An exposed leucine juts from a helix of the target, a bacterial DUF2835 domain-containing protein, and the starting minibinder closes its third and fourth helices around it. The binder's tail runs along a target strand. All structures and binding effects here, however plausible, are computed rather than measured.

Target: MQRFYFSLEITASEYLRYYRGAAARVVVRAQDGRSLSLPASNLRRFVAADGVRGRFRLTVDDDNRMVSLERDQT

Starting binder: SRDEAIARAAYRRVLRTGSPADKAAFRAVAEYYGKNGSESVKAFLRELIHRLERAKALTAYEAIQAVRLLVPEDDGDVRDPGENGIEIEVASN

Backbone model:
């Protein structure tokens, strides 16, 4: 298992542009310098009127499938 | 097609009035076709949603809520999660 920490500041308009059905992907830069491409739908529960904002912790298994995505309170 | 005509009628009402009732009716159309519609009518509805947002007849947030109704509850094809898996690029070089 691996964990990645990243921050997002995406306006609602920017998020809408990523959306092309279930296949839309958002590219983020993790704190360790690695780039991650994740389905936009993985962020759907974090979308608010001002877009997607905050710090996140992504946990993936050994096959790079999402185990969890949570807000990181730090 | 008939499905597209229904979608366009709901779209035009939101464009003309911007009322909460017309927005709710449009979302109901999107929800119905999200569950029952062809990919063609869903693509048409996605286009209409973007037009409403560009015309400021929906906020971006309202447009996101409408677009979600056109997506299956399981994001993408869960039978092959590799297509929807996390892609990791190492910047170590």
């Amino acid at each position: 298992m691996q964990r990645f920490y990243f921050s997002l500041e995406i306006t609602a308009s920017e998020y809408l542009r990523y959306y092309r059905g279930a296949a839309a992907r958002v590219v983020v830069r993790a704190q360790d310098g690695r780039s991650l491409s994740l389905p936009a739908s993985n962020l759907r529960r974090f979308v608010a009127a001002d877009g997607v904002r905050g710090r996140f912790r992504l946990t993936v298994d050994d096959d790079n499938r999402m185990v969890s995505l949570e807000r990181d309170q730090t | 097609s008939r499905d597209e005509a229904i979608a366009r009628a709901a779209y035009r009402r939101v464009l003309r009035t911007g009322s909460p009732a017309d927005k709710a009716a449009f979302r109901a159309v999107a929800e119905y076709y999200g569950k029952n519609g062809s990919e063609s009518v869903k693509a048409f509805l996605r286009e209409l949603i973007h037009r409403l947002e560009r015309a400021k007849a929906l906020t971006a947030y309202e447009a996101i809520q409408a677009v979600r109704l056109l997506v299956p509850e399981d994001d993408g094809d869960v039978r092959d999660p590799g297509e929807n898996g996390i892609e990791i690029e190492v910047a170590s070089n």

## Step 1: positions 64 and 87

Were the binder to take on isoleucine 64 to tyrosine and glutamate 87 to phenylalanine, the predicted result would be a large loss of binding. Binder Ile64, on helix 4, nestles among target Ala12, Tyr15, Leu16 and Val47, while Glu87 in the tail lies against target Arg25. The variant has no reliable pose, and neither edit can be singled out.

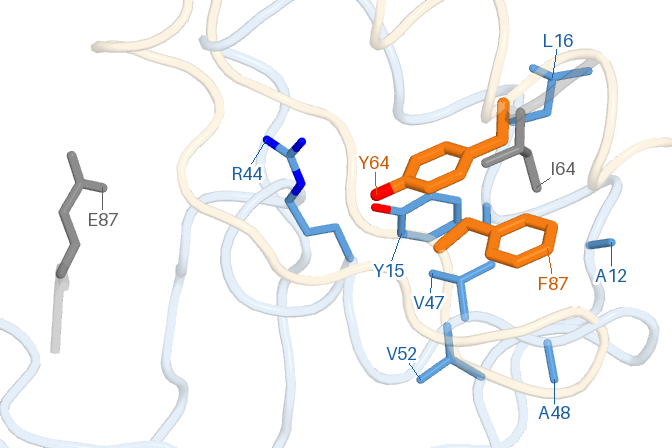
Isoleucine 64 to tyrosine and glutamate 87 to phenylalanine, overlaid on the earlier pose, with old side chains gray, new ones orange and target residues, including Tyr15 and Leu16, blue. These views use one predicted model apiece and draw its polar contacts as dashes; the text counts only contacts that most of the models share.

## Step 2: positions 64, 88 and 89

Editing isoleucine 64 to phenylalanine, isoleucine 88 to valine and glutamate 89 to methionine sharply reduces predicted affinity. Originally, binder Ile88 touches target Phe4 and Leu36, and binder Glu89 pairs backbones with target Ser35. No dependable arrangement emerges afterward, and a ring at 64 is the suspect shared with step 1.

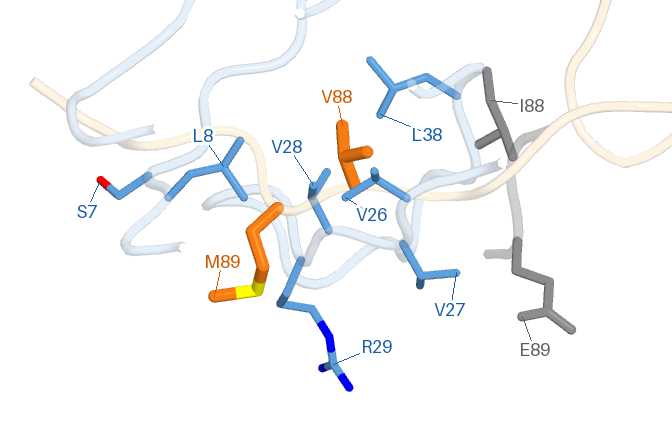
Isoleucine 88 to valine and glutamate 89 to methionine, overlaid on the earlier pose, with target Val27, Arg29 and Leu38.

## Step 3: position 68

Carrying arginine 68 to histidine, the binder is expected to bind better than the start. On helix 4, Arg68 engages only target Arg44. Histidine stays in touch with it and hydrogen-bonds to target Tyr15 and Tyr19, suggesting that a compact polar ring suits their hydroxyls. Binder Val71 also gains a backbone hydrogen bond to target Arg44. The edit is kept.

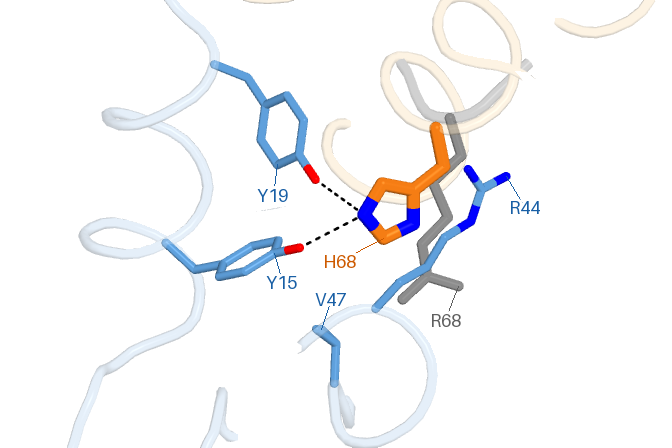
Arginine 68 to histidine, with target Tyr15, Tyr19 and Arg44.

## Step 4: positions 53, 63 and 84

For glutamate 53 to lysine, alanine 63 to arginine and asparagine 84 to tyrosine, the prediction is a large loss of affinity. The binder's helical Glu53 and Ala63 flank target Leu16, while its Asn84 grazes target Pro39. The variant cannot be placed with confidence; long, positive side chains may fit poorly around the leucine.

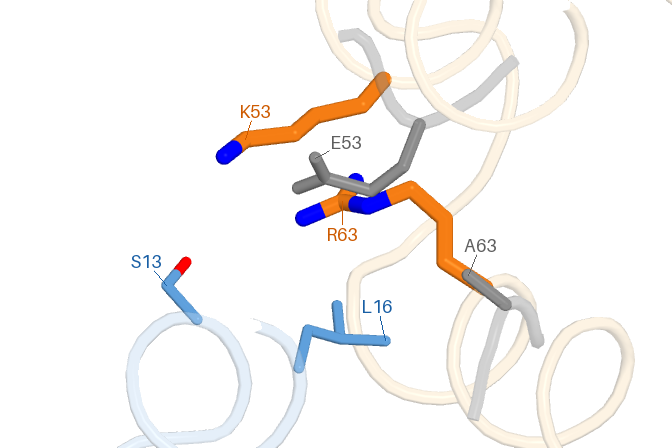
Alanine 63 to arginine and glutamate 53 to lysine, with target Ser13 and Leu16.

## Step 5: position 64

Changing isoleucine 64 to phenylalanine alone should make binding much weaker. The fit against target Ala12, Tyr15, Leu16 and Val47 gives way to an uncertain pose. This isolates the ring, which is probably too bulky for that hollow.

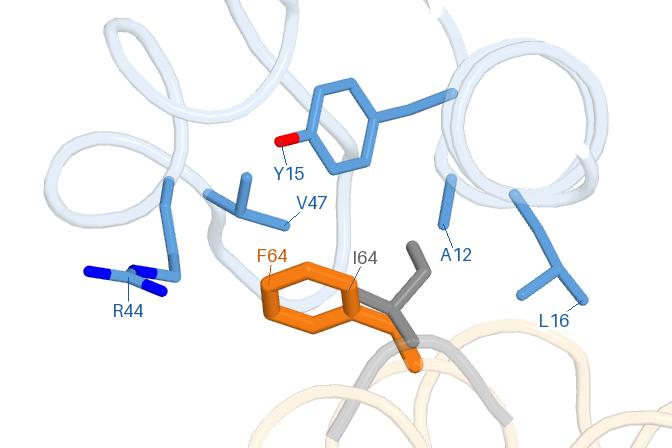
Isoleucine 64 to phenylalanine, with target Ala12, Tyr15, Leu16 and Val47.

## Step 6: positions 53, 77 and 86

Modelling says glutamate 53 to aspartate, aspartate 77 to glutamate and isoleucine 86 to asparagine leave binding about the same. Binder Asp53 still meets target Leu16, but the pose shifts and residue 86 leaves the target's hydrophobic patch of Leu38, Leu58 and Val60. Perhaps in compensation, binder Val78 reaches target Leu36 and Leu58, and binder Glu77 gains a backbone hydrogen bond to target Arg25. The edits are set aside.

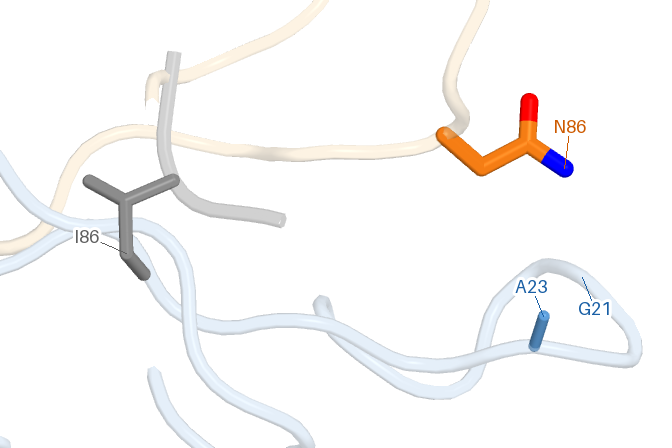
Isoleucine 86 to asparagine, the old binder overlaid on the new pose, with target Gly21 and Ala23.

## Step 7: positions 68 and 83

Were the binder to adopt histidine 68 to glycine and glutamate 83 to tyrosine, predicted binding would fall. Glycine has no side chain to reach target Tyr15 and Tyr19, and binder Val71 loses its bond to target Arg44. Loop position 83 only skims the target either way, so the missing histidine is the likelier cause.

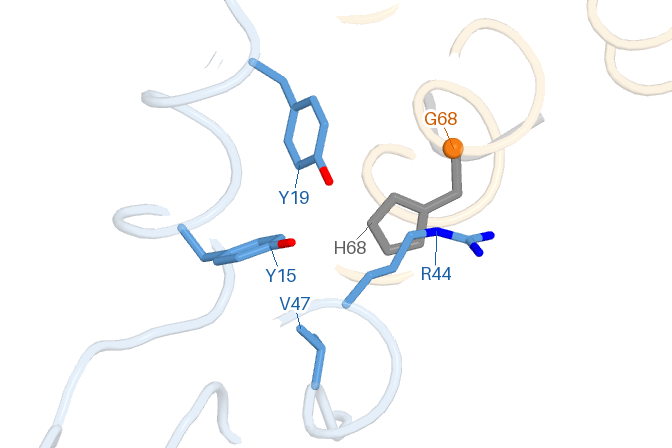
Histidine 68 to glycine, with target Tyr15, Tyr19 and Arg44.

## Step 8: position 86

The isoleucine 86 to phenylalanine edit is roughly neutral for computed affinity. In a shifted pose, the ring leaves the hydrophobic patch and merely brushes target Val27, while binder Glu87 loses its pairing with target Ser37. The contacts do not explain why this costs so little. The edit is not kept.

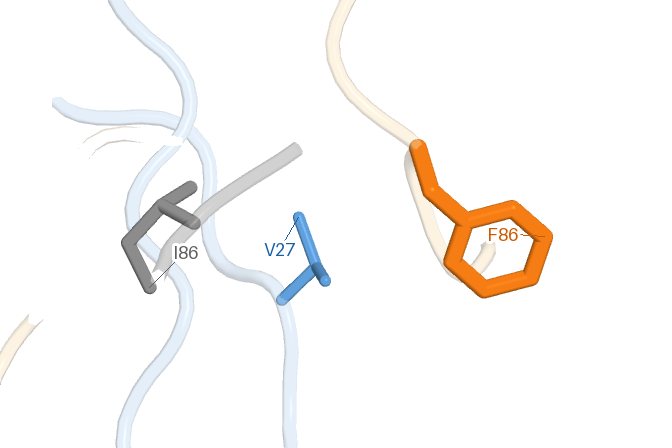
Isoleucine 86 to phenylalanine, the old binder overlaid on the new pose, with target Val27.

## Step 9: positions 46, 64 and 87

Carrying arginine 46 to isoleucine, isoleucine 64 to phenylalanine and glutamate 87 to valine, the binder is predicted to bind far worse than the best design so far. The pose shifts: binder residue 46 slides from target Ala22 to Gly21, residue 64 loses target Ala12 and Leu16, and residue 87 leaves target Ser37. Binder His68 also loses target Tyr15. Gains elsewhere, including a salt bridge to target Arg44, apparently cannot compensate.

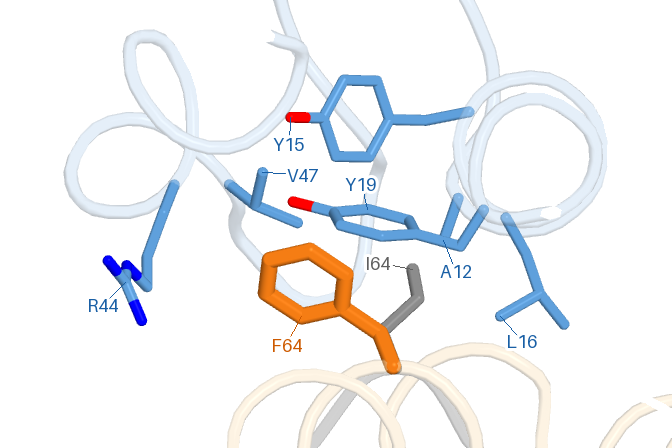
Isoleucine 64 to phenylalanine, with target Tyr15, Leu16, Tyr19 and Val47.

## Step 10: positions 77 and 87

For aspartate 77 to glutamate and glutamate 87 to aspartate, the predicted outcome is little change in affinity. Loop residue 77 makes no lasting contact in either form. Binder Asp87 keeps its pairing with target Ser37 and forms a salt bridge with target Arg25, possibly too exposed to water to add much. Neither edit is retained.

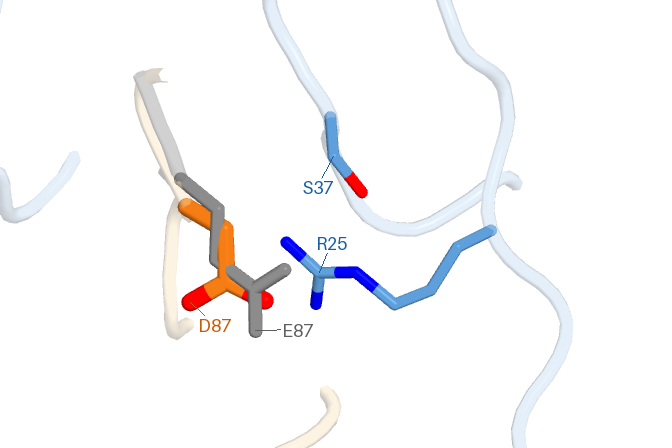
Glutamate 87 to aspartate, with target Arg25 and Ser37.

## Step 11: positions 64 and 87

Editing isoleucine 64 to valine and glutamate 87 to isoleucine should leave binding much as it is. Binder Val64 loses target Ala12 and Val47 but holds Tyr15 and Leu16, so shrinking seems tolerated. Binder Ile87 preserves the backbone bond to target Ser37, which needs no charged side chain. The best design so far stands.

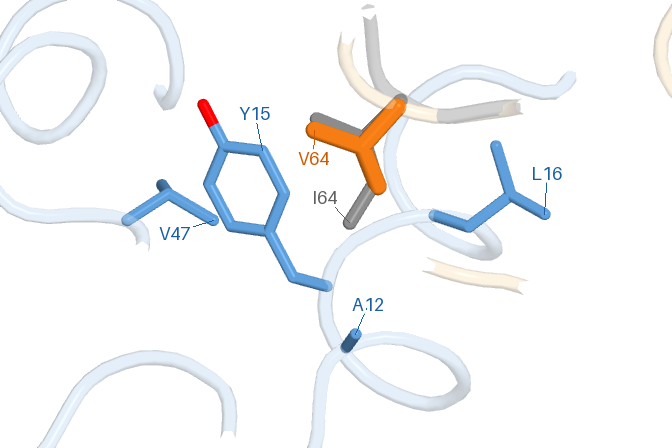
Isoleucine 64 to valine, with target Ala12, Tyr15, Leu16 and Val47.

## Step 12: positions 53 and 63

Modelling says glutamate 53 to tyrosine and alanine 63 to methionine greatly weaken the interface. Both original residues rest on target Leu16, and the variant finds no trustworthy pose. As in step 4, crowding around the leucine is plausible, though neither position is tested alone.

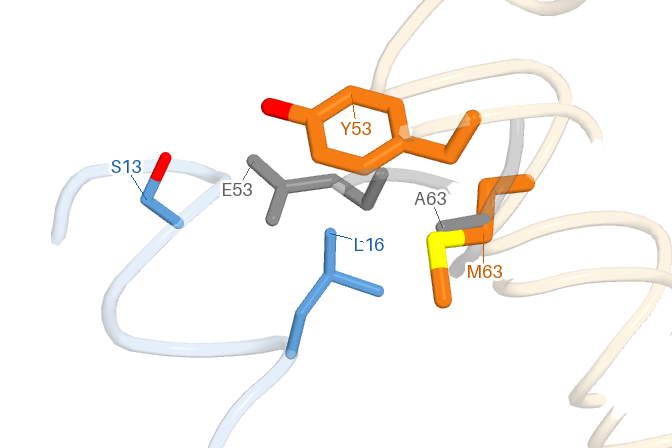
Glutamate 53 to tyrosine and alanine 63 to methionine, with target Ser13 and Leu16.

## Step 13: positions 50 and 67

Were the binder to take on histidine 50 to phenylalanine and valine 67 to isoleucine, predicted binding would improve. On helix 3, Phe50 trades a hydrogen bond to target Tyr19's backbone for packing against that residue, keeping target Leu16 and Arg20. Binder Ile67 gives up Leu16 but stays on Tyr19. Better nonpolar cover of the tyrosine may explain the gain. Both edits carry forward.

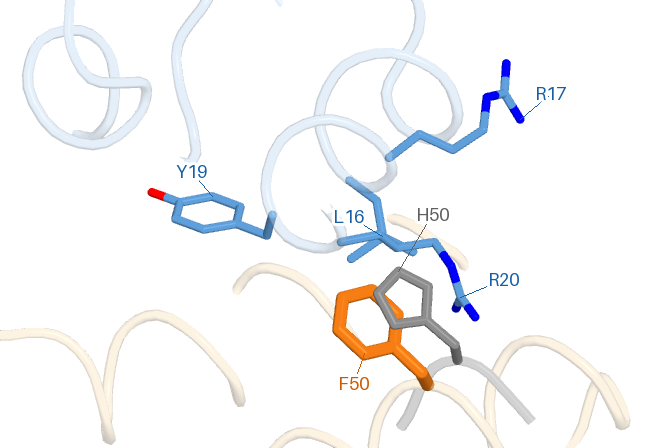
Histidine 50 to phenylalanine, with target Leu16, Tyr19 and Arg20.

## Step 14: positions 53, 86 and 87

Together, glutamate 53 to aspartate, isoleucine 86 to asparagine and glutamate 87 to aspartate enhance predicted affinity. Binder Asp53 remains on target Leu16, while the tail slides by two residues. Its Ile88 replaces residue 86 on the hydrophobic patch, Glu89 takes over the pairing with target Ser37, and Val90 covers target Phe4 and Leu36. Each edit appears earlier in a neutral variant, so the benefit may depend on their combination or the new background. All are kept.

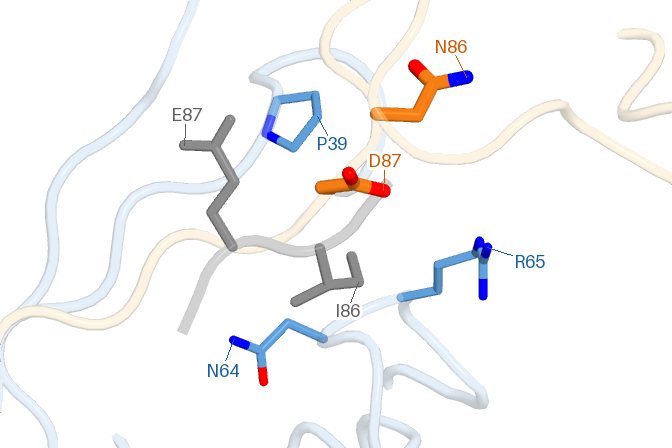
Isoleucine 86 to asparagine and glutamate 87 to aspartate, the old binder overlaid on the new pose, with target Pro39, Asn64 and Arg65.

## Step 15: position 88

Carrying isoleucine 88 to valine, the binder is expected to bind like the best design so far. Valine keeps target Leu58, Val60 and the backbone bond to Asn64, exchanging Leu38 for Leu36. Either branched side chain seems adequate, and isoleucine stays.

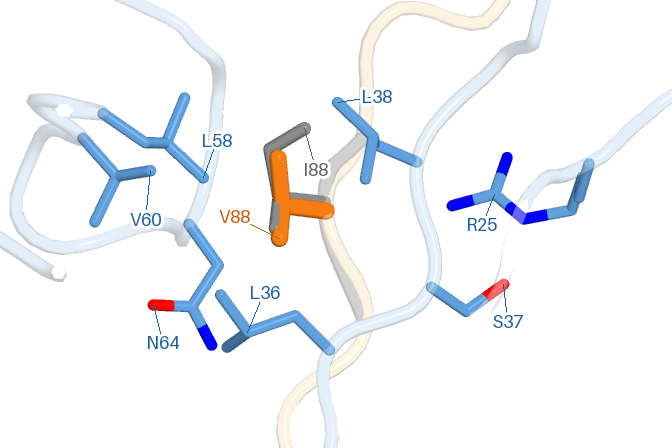
Isoleucine 88 to valine, with target Leu36, Leu38, Leu58 and Val60.

## Step 16: position 68

For histidine 68 to methionine, the prediction is a loss of affinity. Methionine still lies against target Tyr19 and Arg44 but forfeits the hydrogen bonds to Tyr15 and Tyr19, and binder Val71 loses its bond to target Arg44. Packing alone appears insufficient, and histidine stays.

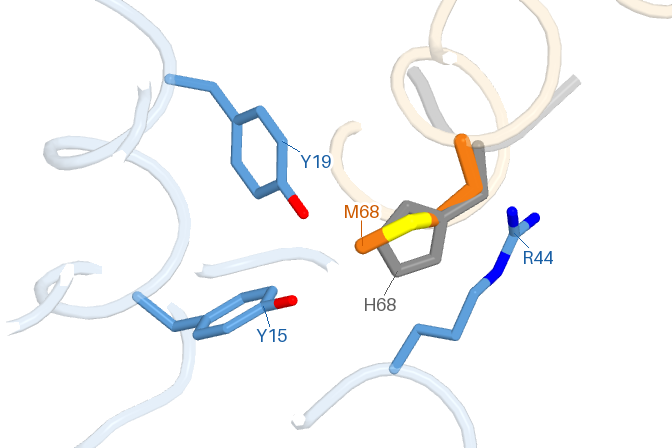
Histidine 68 to methionine, with target Tyr15, Tyr19 and Arg44.

## The resulting design

The best design overall combines steps 3, 13 and 14, and is predicted to bind far better than the start, with a confidently modelled interface.

Final binder: SRDEAIARAAYRRVLRTGSPADKAAFRAVAEYYGKNGSESVKAFLRELIFRLDRAKALTAYEAIQAIHLLVPEDDGDVRDPGENGNDIEVASN

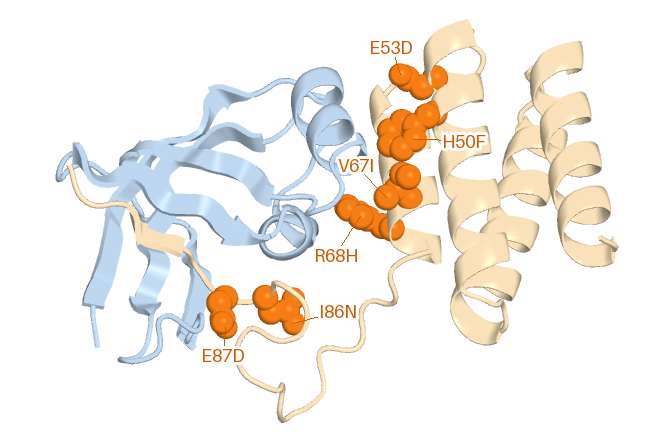
The final complex, target pale blue and binder pale orange, with side chains that differ from the start as orange spheres.

## What the target wants

On the binder's helices, the predictions favor isoleucine or valine at 64, a hydrogen-bonding histidine at 68, and phenylalanine at 50 paired with isoleucine at 67 against target Tyr19. Beside target Leu16, they favor alanine at 63 with aspartate or glutamate at 53.

In the tail, they favor backbone pairing with target Ser35 and Ser37 and branched nonpolar side chains on the target's strands, supplied by binder positions 88 and 90 when Asn86 and Asp87 precede them. They argue against aromatic rings at 64, enlarging 53 and 63 together, and stripping position 68 of its hydrogen bonds to the target's tyrosines.